Recognition of a bacterial MarR family protein by a minibinder

The target, a bacterial MarR family protein or one domain of it, had the sequence: MAIQEKEPGFPFYVASRLISQAYREPLEALGLTYPQYLVMLCLWEEDGLMVSQIGDKLSLDSGTLTPLLKRLEAMNLVKRERSEEDERRVEMSRPEIA

The starting design was a 90-residue minibinder: QITYLYSREYRNENYRVRVTRVRYGDYSIIRPLIRHKGRKVFLGAIYRKDGKILYLFPPKFVKSEEEGREAFEEALEEAIEIIEEEEEEQ

Here is the predicted structure of the unmutated complex.
């Protein structure tokens, strides 16, 4: 296709569209945005991360992360655990025994 | 070569999340099952040893525990293939 041969960004555009479509309905059913999902993945892998550590893992700055974490906290998916050493620590909702 | 590290459940008023984490070599594979408002979605990622994401699995609706187990088995087989391709490129 001529546009694909002459526009080097077009293959990335198509790939991004297809990925977004695959995630749209499942994430919408969960009430999560894609960045919120990525944050939850980080915390499911490793609890008790600081905001800066989450940002480093996801290449997101604190200005982007703070509203995301506040929303997740309001949804009771994340709790902020204050340590005596660092009040910025973030922790998952506490586990329940099944 | 697959090592099961844990399976944990997180619950609140609106969400139930079961996270299964396994290890293959130096890689960690995470497969959360999230239940919300009657919907069940299997999600997942492969992590490198340094904690960065190698691969995000496409999310998958599931309707039963049996379908969830099948999705988990497929994801593990796919994860092994992805990891082995990554090892060959190094």
């Amino acid at each position: 296709m001529a546009i694909q041969e002459k526009e080097p960004g077009f293959p990335f555009y198509v790939a991004s569209r297809l990925i977004s479509q695959a995630y749209r309905e499942p994430l919408e059913a969960l009430g999560l945005t894609y960045p919120q999902y990525l944050v939850m993945l980080c915390l499911w892998e490793e609890d008790g991360l600081m905001v800066s550590q989450i940002g480093d893992k996801l290449s997101l700055d604190s200005g982007t992360l703070t509203p995301l974490l506040k929303r997740l906290e309001a949804m009771n998916l994340v709790k902020r655990e204050r340590s005596e050493e660092d009040e910025r620590r973030v922790e998952m909702s506490r586990p329940e025994i099944a | 070569q697959i090592t099961y590290l844990y399976s944990r459940e997180y619950r609140n008023e609106n969400y139930r999340v079961r996270v299964t984490r396994v290890r293959y070599g130096d890689y960690s594979i995470i497969r959360p099952l999230i239940r919300h408002k009657g919907r069940k979605v299997f999600l997942g990622a492969i992590y490198r040893k340094d904690g960065k994401i190698l691969y995000l699995f496409p999310p998958k609706f599931v309707k039963s525990e049996e379908e969830g187990r099948e999705a988990f088995e497929e994801a593990l087989e796919e994860a092994i293939e992805i990891i082995e391709e990554e090892e060959e490129e190094q």

The site was largely helical. The binder laid a β-sheet across the target's Leu30, Tyr37, Leu41 and Trp44, with Glu45 alongside, while its loops reached the target's Tyr23 and Pro26 at one edge and Met75 to Leu77 at another. All structures and effects were computed rather than measured, each effect by comparing how predicted interfaces scored.

The first variant combined Glu9Lys and Phe61Tyr and was predicted to be harmful. Glu9 had only grazed the target, whereas Phe61 had rested on the target's Glu25, Pro26 and Ala29. The variant could not be placed reliably, so the effects of the reversed charge and the added hydroxyl remained unclear.

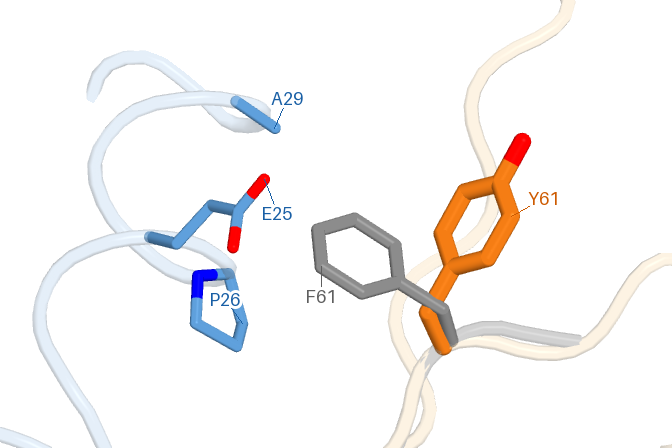
Phe61Tyr, overlaid on the earlier pose near target Glu25, Pro26 and Ala29, with the old side chain gray, the new one orange and target residues blue. Here and below, any dashes link polar atoms that lie close in one sampled model; a bond that most other predictions lack is treated as absent in the text.

Tyr15Phe with Arg39Lys was also predicted to be harmful. Tyr15 had hydrogen-bonded to the target's Leu30 backbone, and Arg39 had lain against the target's Ala29. No dependable pose emerged, but phenylalanine lacks a side-chain hydrogen-bond donor, a plausible cost at position 15.

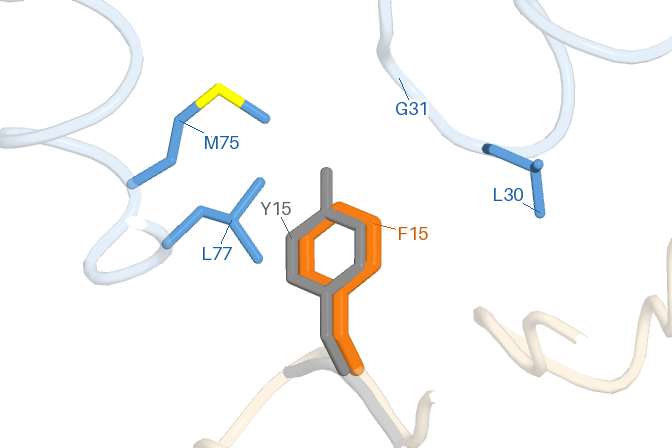
Tyr15Phe beside target Leu30, Met75 and Leu77.

Ile30Tyr, made alone, was predicted to be very harmful. The isoleucine had packed from the middle of the sheet against the target's Trp44 and Glu45. The variant's placement was uncertain, possibly because a long aromatic side chain could not fit that space.

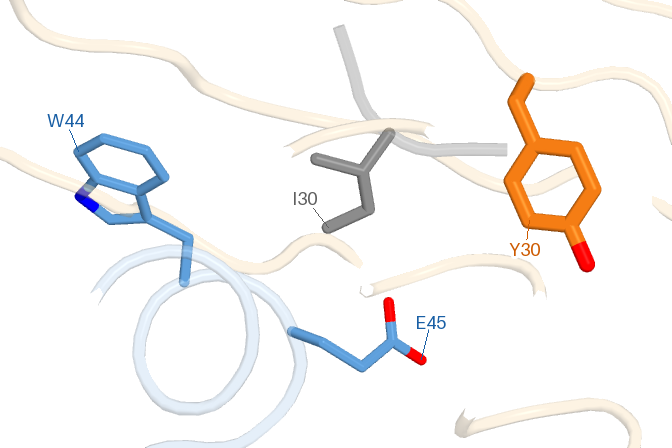
Ile30Tyr, overlaid on the earlier pose near target Trp44 and Glu45.

Glu9Lys, His36Phe and Gly44Ala together were predicted to be harmful, leaving the starting design as the running best. His36 had packed on the target's Leu30, and Gly44 had skimmed the target's Tyr37. Added bulk at either might have crowded the interface, but no trustworthy pose was available to show it.

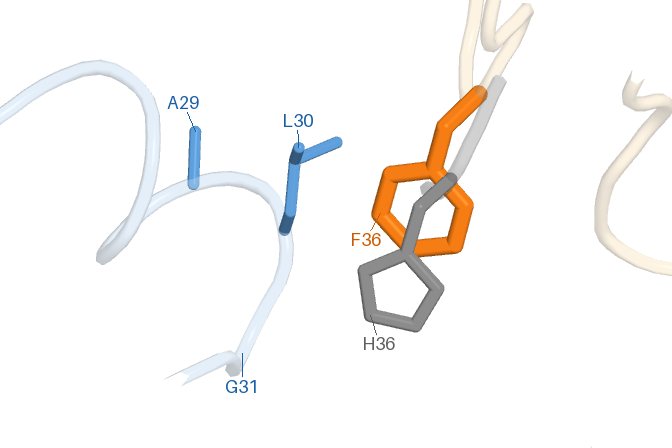
His36Phe, overlaid on the earlier pose near target Ala29, Leu30 and Gly31.

The pairing of Tyr15Arg with Ile34Met was predicted to be very helpful and became the running best. Arginine kept the hydrogen bond to the target's Leu30 backbone and the contact with its Leu77, though it gave up packing on Leu30 and Met75. Methionine retained isoleucine's contacts with the target's Leu30 and Trp44 and also reached Leu32 and Leu77, while the binder's Leu43 settled onto that same leucine and tryptophan. A flexible, unbranched side chain may have filled this hydrophobic patch better, although neither mutation was tested alone.

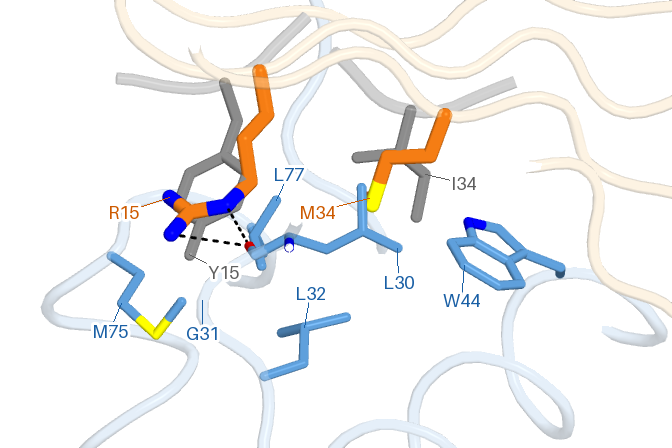
Tyr15Arg and Ile34Met among target Leu30, Leu32, Trp44 and Leu77.

For Glu9Leu, Arg15Gln and Leu56Tyr together, the prediction was very harmful. Leu9 stayed peripheral, Gln15 kept the backbone hydrogen bond but lost the target's Leu77, and Tyr56 moved from the target's Tyr34 to its Leu38 and Leu41. The binder shifted, separating its Met34 from the target's Trp44 and its Asn12 from the target's Met75 and Asn76. Those losses probably outweighed the new contacts.

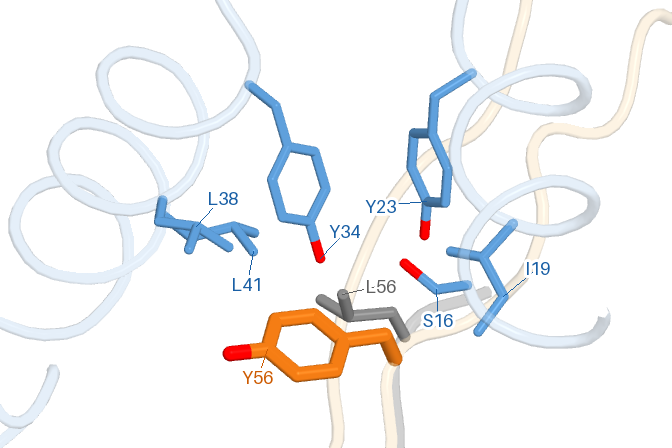
Leu56Tyr near target Tyr34, Leu38 and Leu41.

A variant carrying Val41Leu, Lys52Glu and Pro59Trp was predicted to be very harmful. Val41 had fitted against the target's Pro26 and Leu30, Pro59 against its Tyr23 and Pro26, and Lys52 had hovered near its Asp56. Crowding or charge repulsion could have been responsible, but the complex was too uncertain to tell.

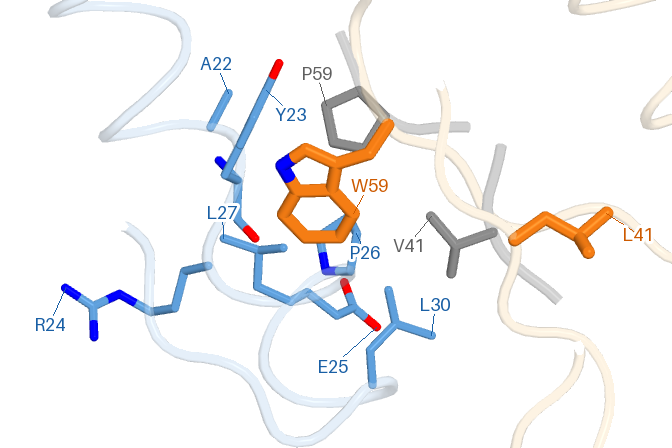
Pro59Trp and Val41Leu, overlaid on the earlier pose near target Tyr23, Pro26 and Leu30.

Tyr6Leu with Pro32Arg likewise was predicted to be very harmful. Tyr6 had made only glancing contact, but Pro32 had packed on the target's Trp44. No reliable arrangement was found, and a long, charged arginine may have been hard to accommodate in proline's place.

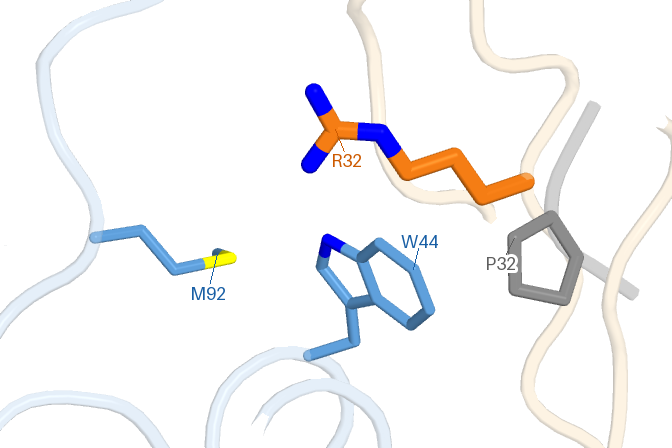
Pro32Arg near target Trp44 and Met92.

The single mutation Tyr47Phe was predicted to be helpful and was carried into the running best. Tyrosine had hydrogen-bonded to the target's Leu41 backbone and packed on its Glu45. Phenylalanine surrendered that bond but lay against the target's Leu41, Cys42 and Glu45, and the binder's Ser28 also gained packing on that glutamate. Removing the hydroxyl apparently let the ring seat more fully, which was worth more than the hydrogen bond.

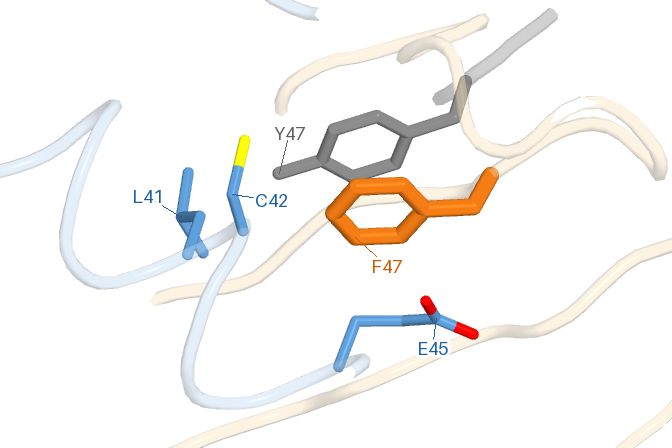
Tyr47Phe beside target Leu41, Cys42 and Glu45.

Arg21Lys with Leu43Met was predicted to be harmless but no better, and was not kept. Lysine preserved the salt bridge to the target's Glu45 and added packing and a backbone hydrogen bond there. Methionine met the same target residues as leucine, Leu30, Tyr37 and Trp44. The binder's Gly44 lost a backbone hydrogen bond to that tyrosine, perhaps offsetting the gains.

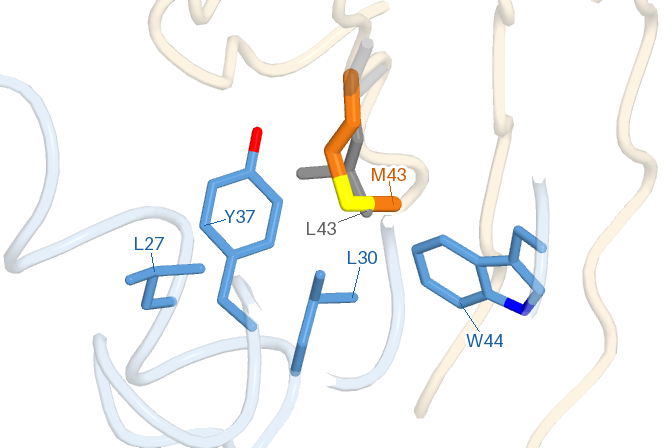
Leu43Met against target Leu30, Tyr37 and Trp44.

Combining Arg21Lys, Tyr55Gly and Phe61Tyr was predicted to be neutral, so the running best stood. Lys21 again engaged the target's Glu45, but Gly55 lost contact with the target's Ala2 and Ile3, and Tyr61 only brushed its Pro26. The pose shifted, drawing the binder's Met34 off the target's Trp44 while the binder's Tyr6 gained a hydrogen bond to that residue's backbone. Gains and losses seemed to balance, and tyrosine at position 61 was evidently tolerable in this setting.

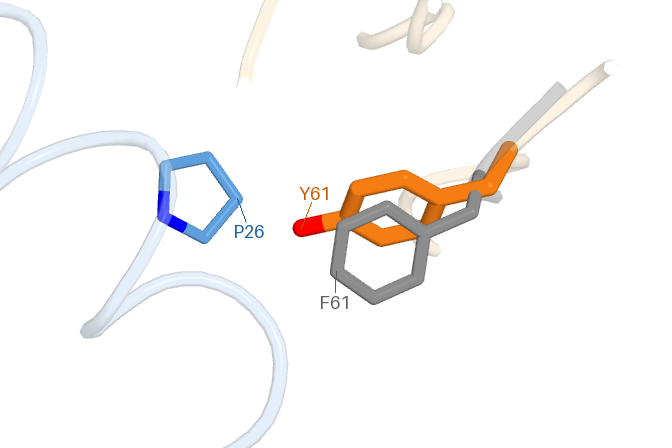
Phe61Tyr near target Pro26, with the old binder overlaid on the new pose.

On its own, Lys52Arg was predicted to be harmless, with no gain to carry forward. Lysine had scarcely reached the target, whereas arginine hydrogen-bonded to the target's Ser59 and Asp56 backbone. The binder's Gly51, however, lost its backbone hydrogen bond to the target's Lys57, so the loop may simply have traded one attachment for another.

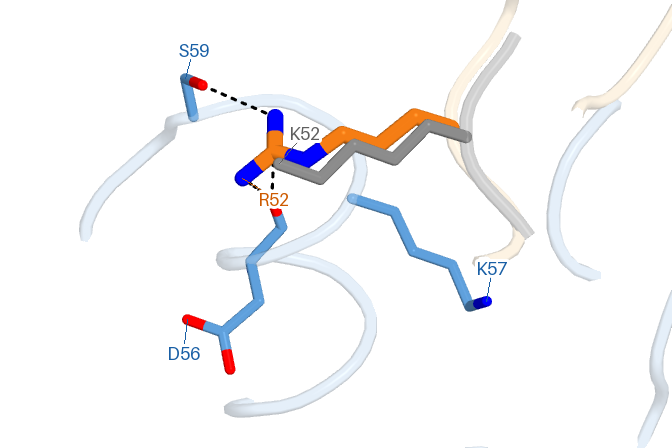
Lys52Arg near target Asp56, Lys57 and Ser59.

Arg21Lys, Arg31Phe and Lys52Arg in combination were predicted to be helpful, and all three entered the running best. Lys21 made its fuller contact with the target's Glu45, and Arg52 repeated its hydrogen bonds while also packing on the target's Lys57. The binder's Gly44 and Gly51 both lost backbone hydrogen bonds. Position 31 made no lasting target contact with either side chain, and the other mutations had appeared in neutral variants, so the contacts did not fully explain the improvement.

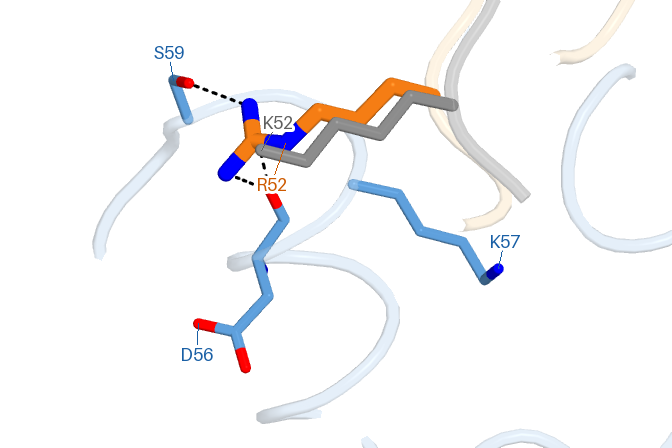
Lys52Arg in the triple variant, beside target Asp56, Lys57 and Ser59.

Val19Ile, Lys21Arg and Val41Ile together were predicted to be harmful. Both isoleucines kept the valines' contacts, and arginine kept the salt bridge while adding a hydrogen bond to the target's Trp44 backbone. Yet the binder's Tyr10 and Leu43 both lost their packing on that tryptophan, suggesting that slightly larger side chains had disturbed the fit around it.

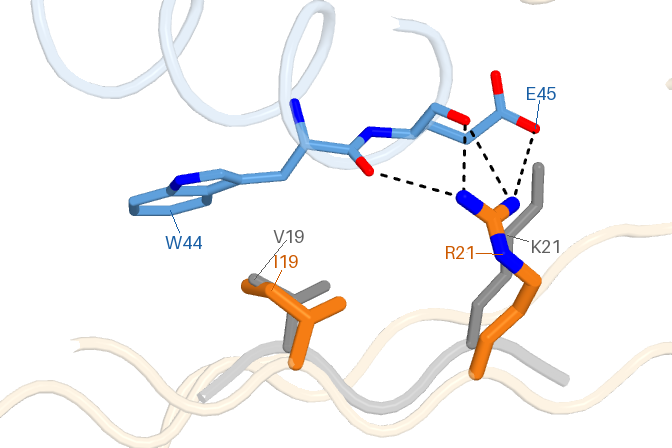
Lys21Arg and Val19Ile near target Trp44 and Glu45.

The prediction for Arg11Ile, Asn12Ala and Gly44Ile was harmful. Positions 11 and 44 remained marginal contacts, but alanine could not reproduce asparagine's hydrogen bonds to the target's Met75 and Asn76 backbone. The binder's Leu56 also left the target's Leu38. The missing polar anchor was a likely cause, though it was not isolated.

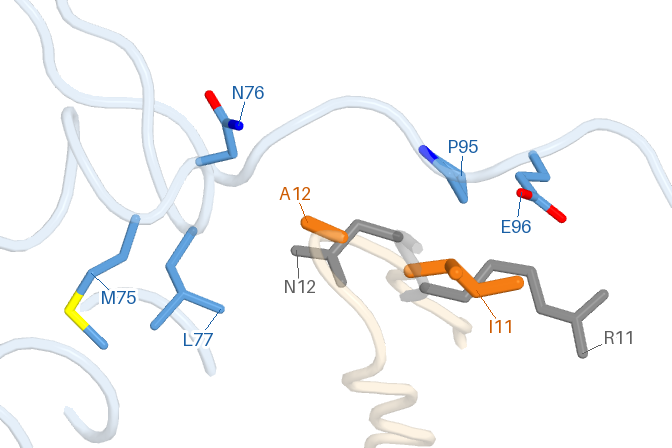
Asn12Ala and Arg11Ile near target Met75, Asn76 and Pro95.

Asp50Glu, Phe57Tyr and Pro59Lys were jointly predicted to be very harmful. Glu50 stayed at the fringe and Tyr57 made a backbone hydrogen bond to the target's Tyr23, but Lys59 abandoned proline's packing on the target's Tyr23 and Pro26. The binder moved, and its Val17 lost the target's Trp44. The compact, rigid proline had probably helped hold the pose.

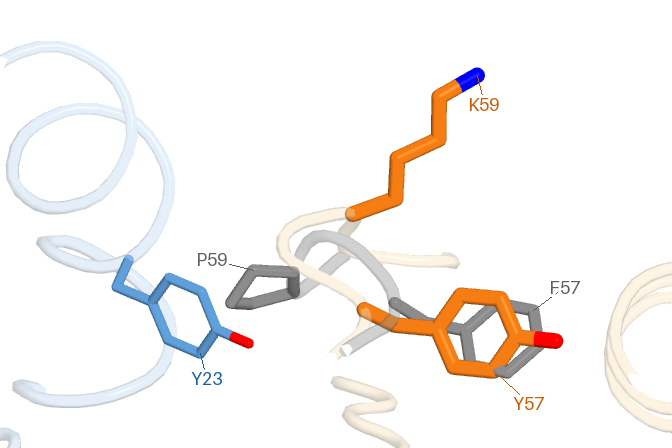
Pro59Lys and Phe57Tyr near target Tyr23, with the old binder overlaid on the new pose.

Tyr10Trp was predicted to be harmless and was not adopted. Either ring packed on the target's Trp44 and Met92. A close approach of like charges, between the binder's Arg8 and the target's Arg94, disappeared without evident benefit.

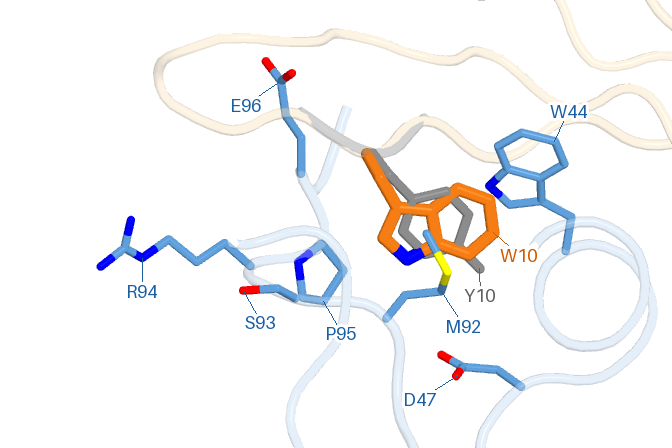
Tyr10Trp beside target Trp44, Met92 and Arg94.

The best design overall carried Tyr15Arg, Arg21Lys, Arg31Phe, Ile34Met, Tyr47Phe and Lys52Arg. Its interface was modelled with confidence and predicted to be far better than the starting one. Its sequence was: QITYLYSREYRNENRRVRVTKVRYGDYSIIFPLMRHKGRKVFLGAIFRKDGRILYLFPPKFVKSEEEGREAFEEALEEAIEIIEEEEEEQ

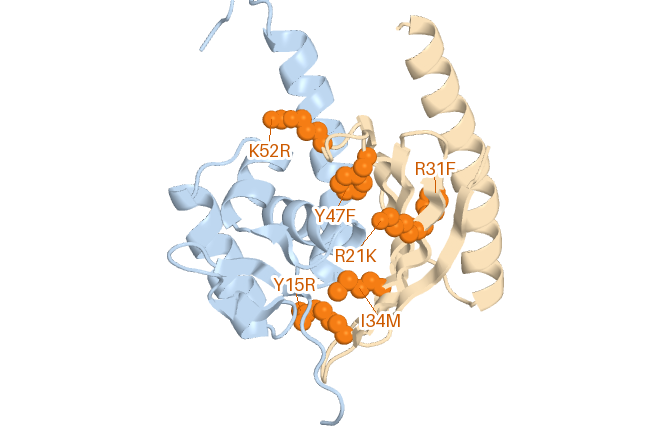
The final complex, with the target pale blue, the binder pale orange and side chains differing from the start as orange spheres.

For this target, the predictions favored a close-fitting, mostly nonpolar sheet over Trp44, Leu30 and Leu41. On the binder, that meant compact side chains at Val17, Val19, Ile30, Pro32 and Val41, leucine or methionine at 43, methionine at 34, tyrosine or tryptophan at 10, and phenylalanine in preference to tyrosine at 47. Around this core they favored hydrogen-bond donors at binder positions 12 and 15 for the target's backbone, a positive charge at 21 for the target's Glu45, and proline at 59 against the target's Tyr23 and Pro26.

The predictions disfavored tyrosine at binder position 30 and, less certainly because the mutations came in groups, added bulk at 19, 32, 41 and 44 or replacement of Asn12 or Pro59. Extra hydrogen bonds at the rim counted for little by themselves, and the largest predicted gain came with fuller packing on the target's hydrophobic patch.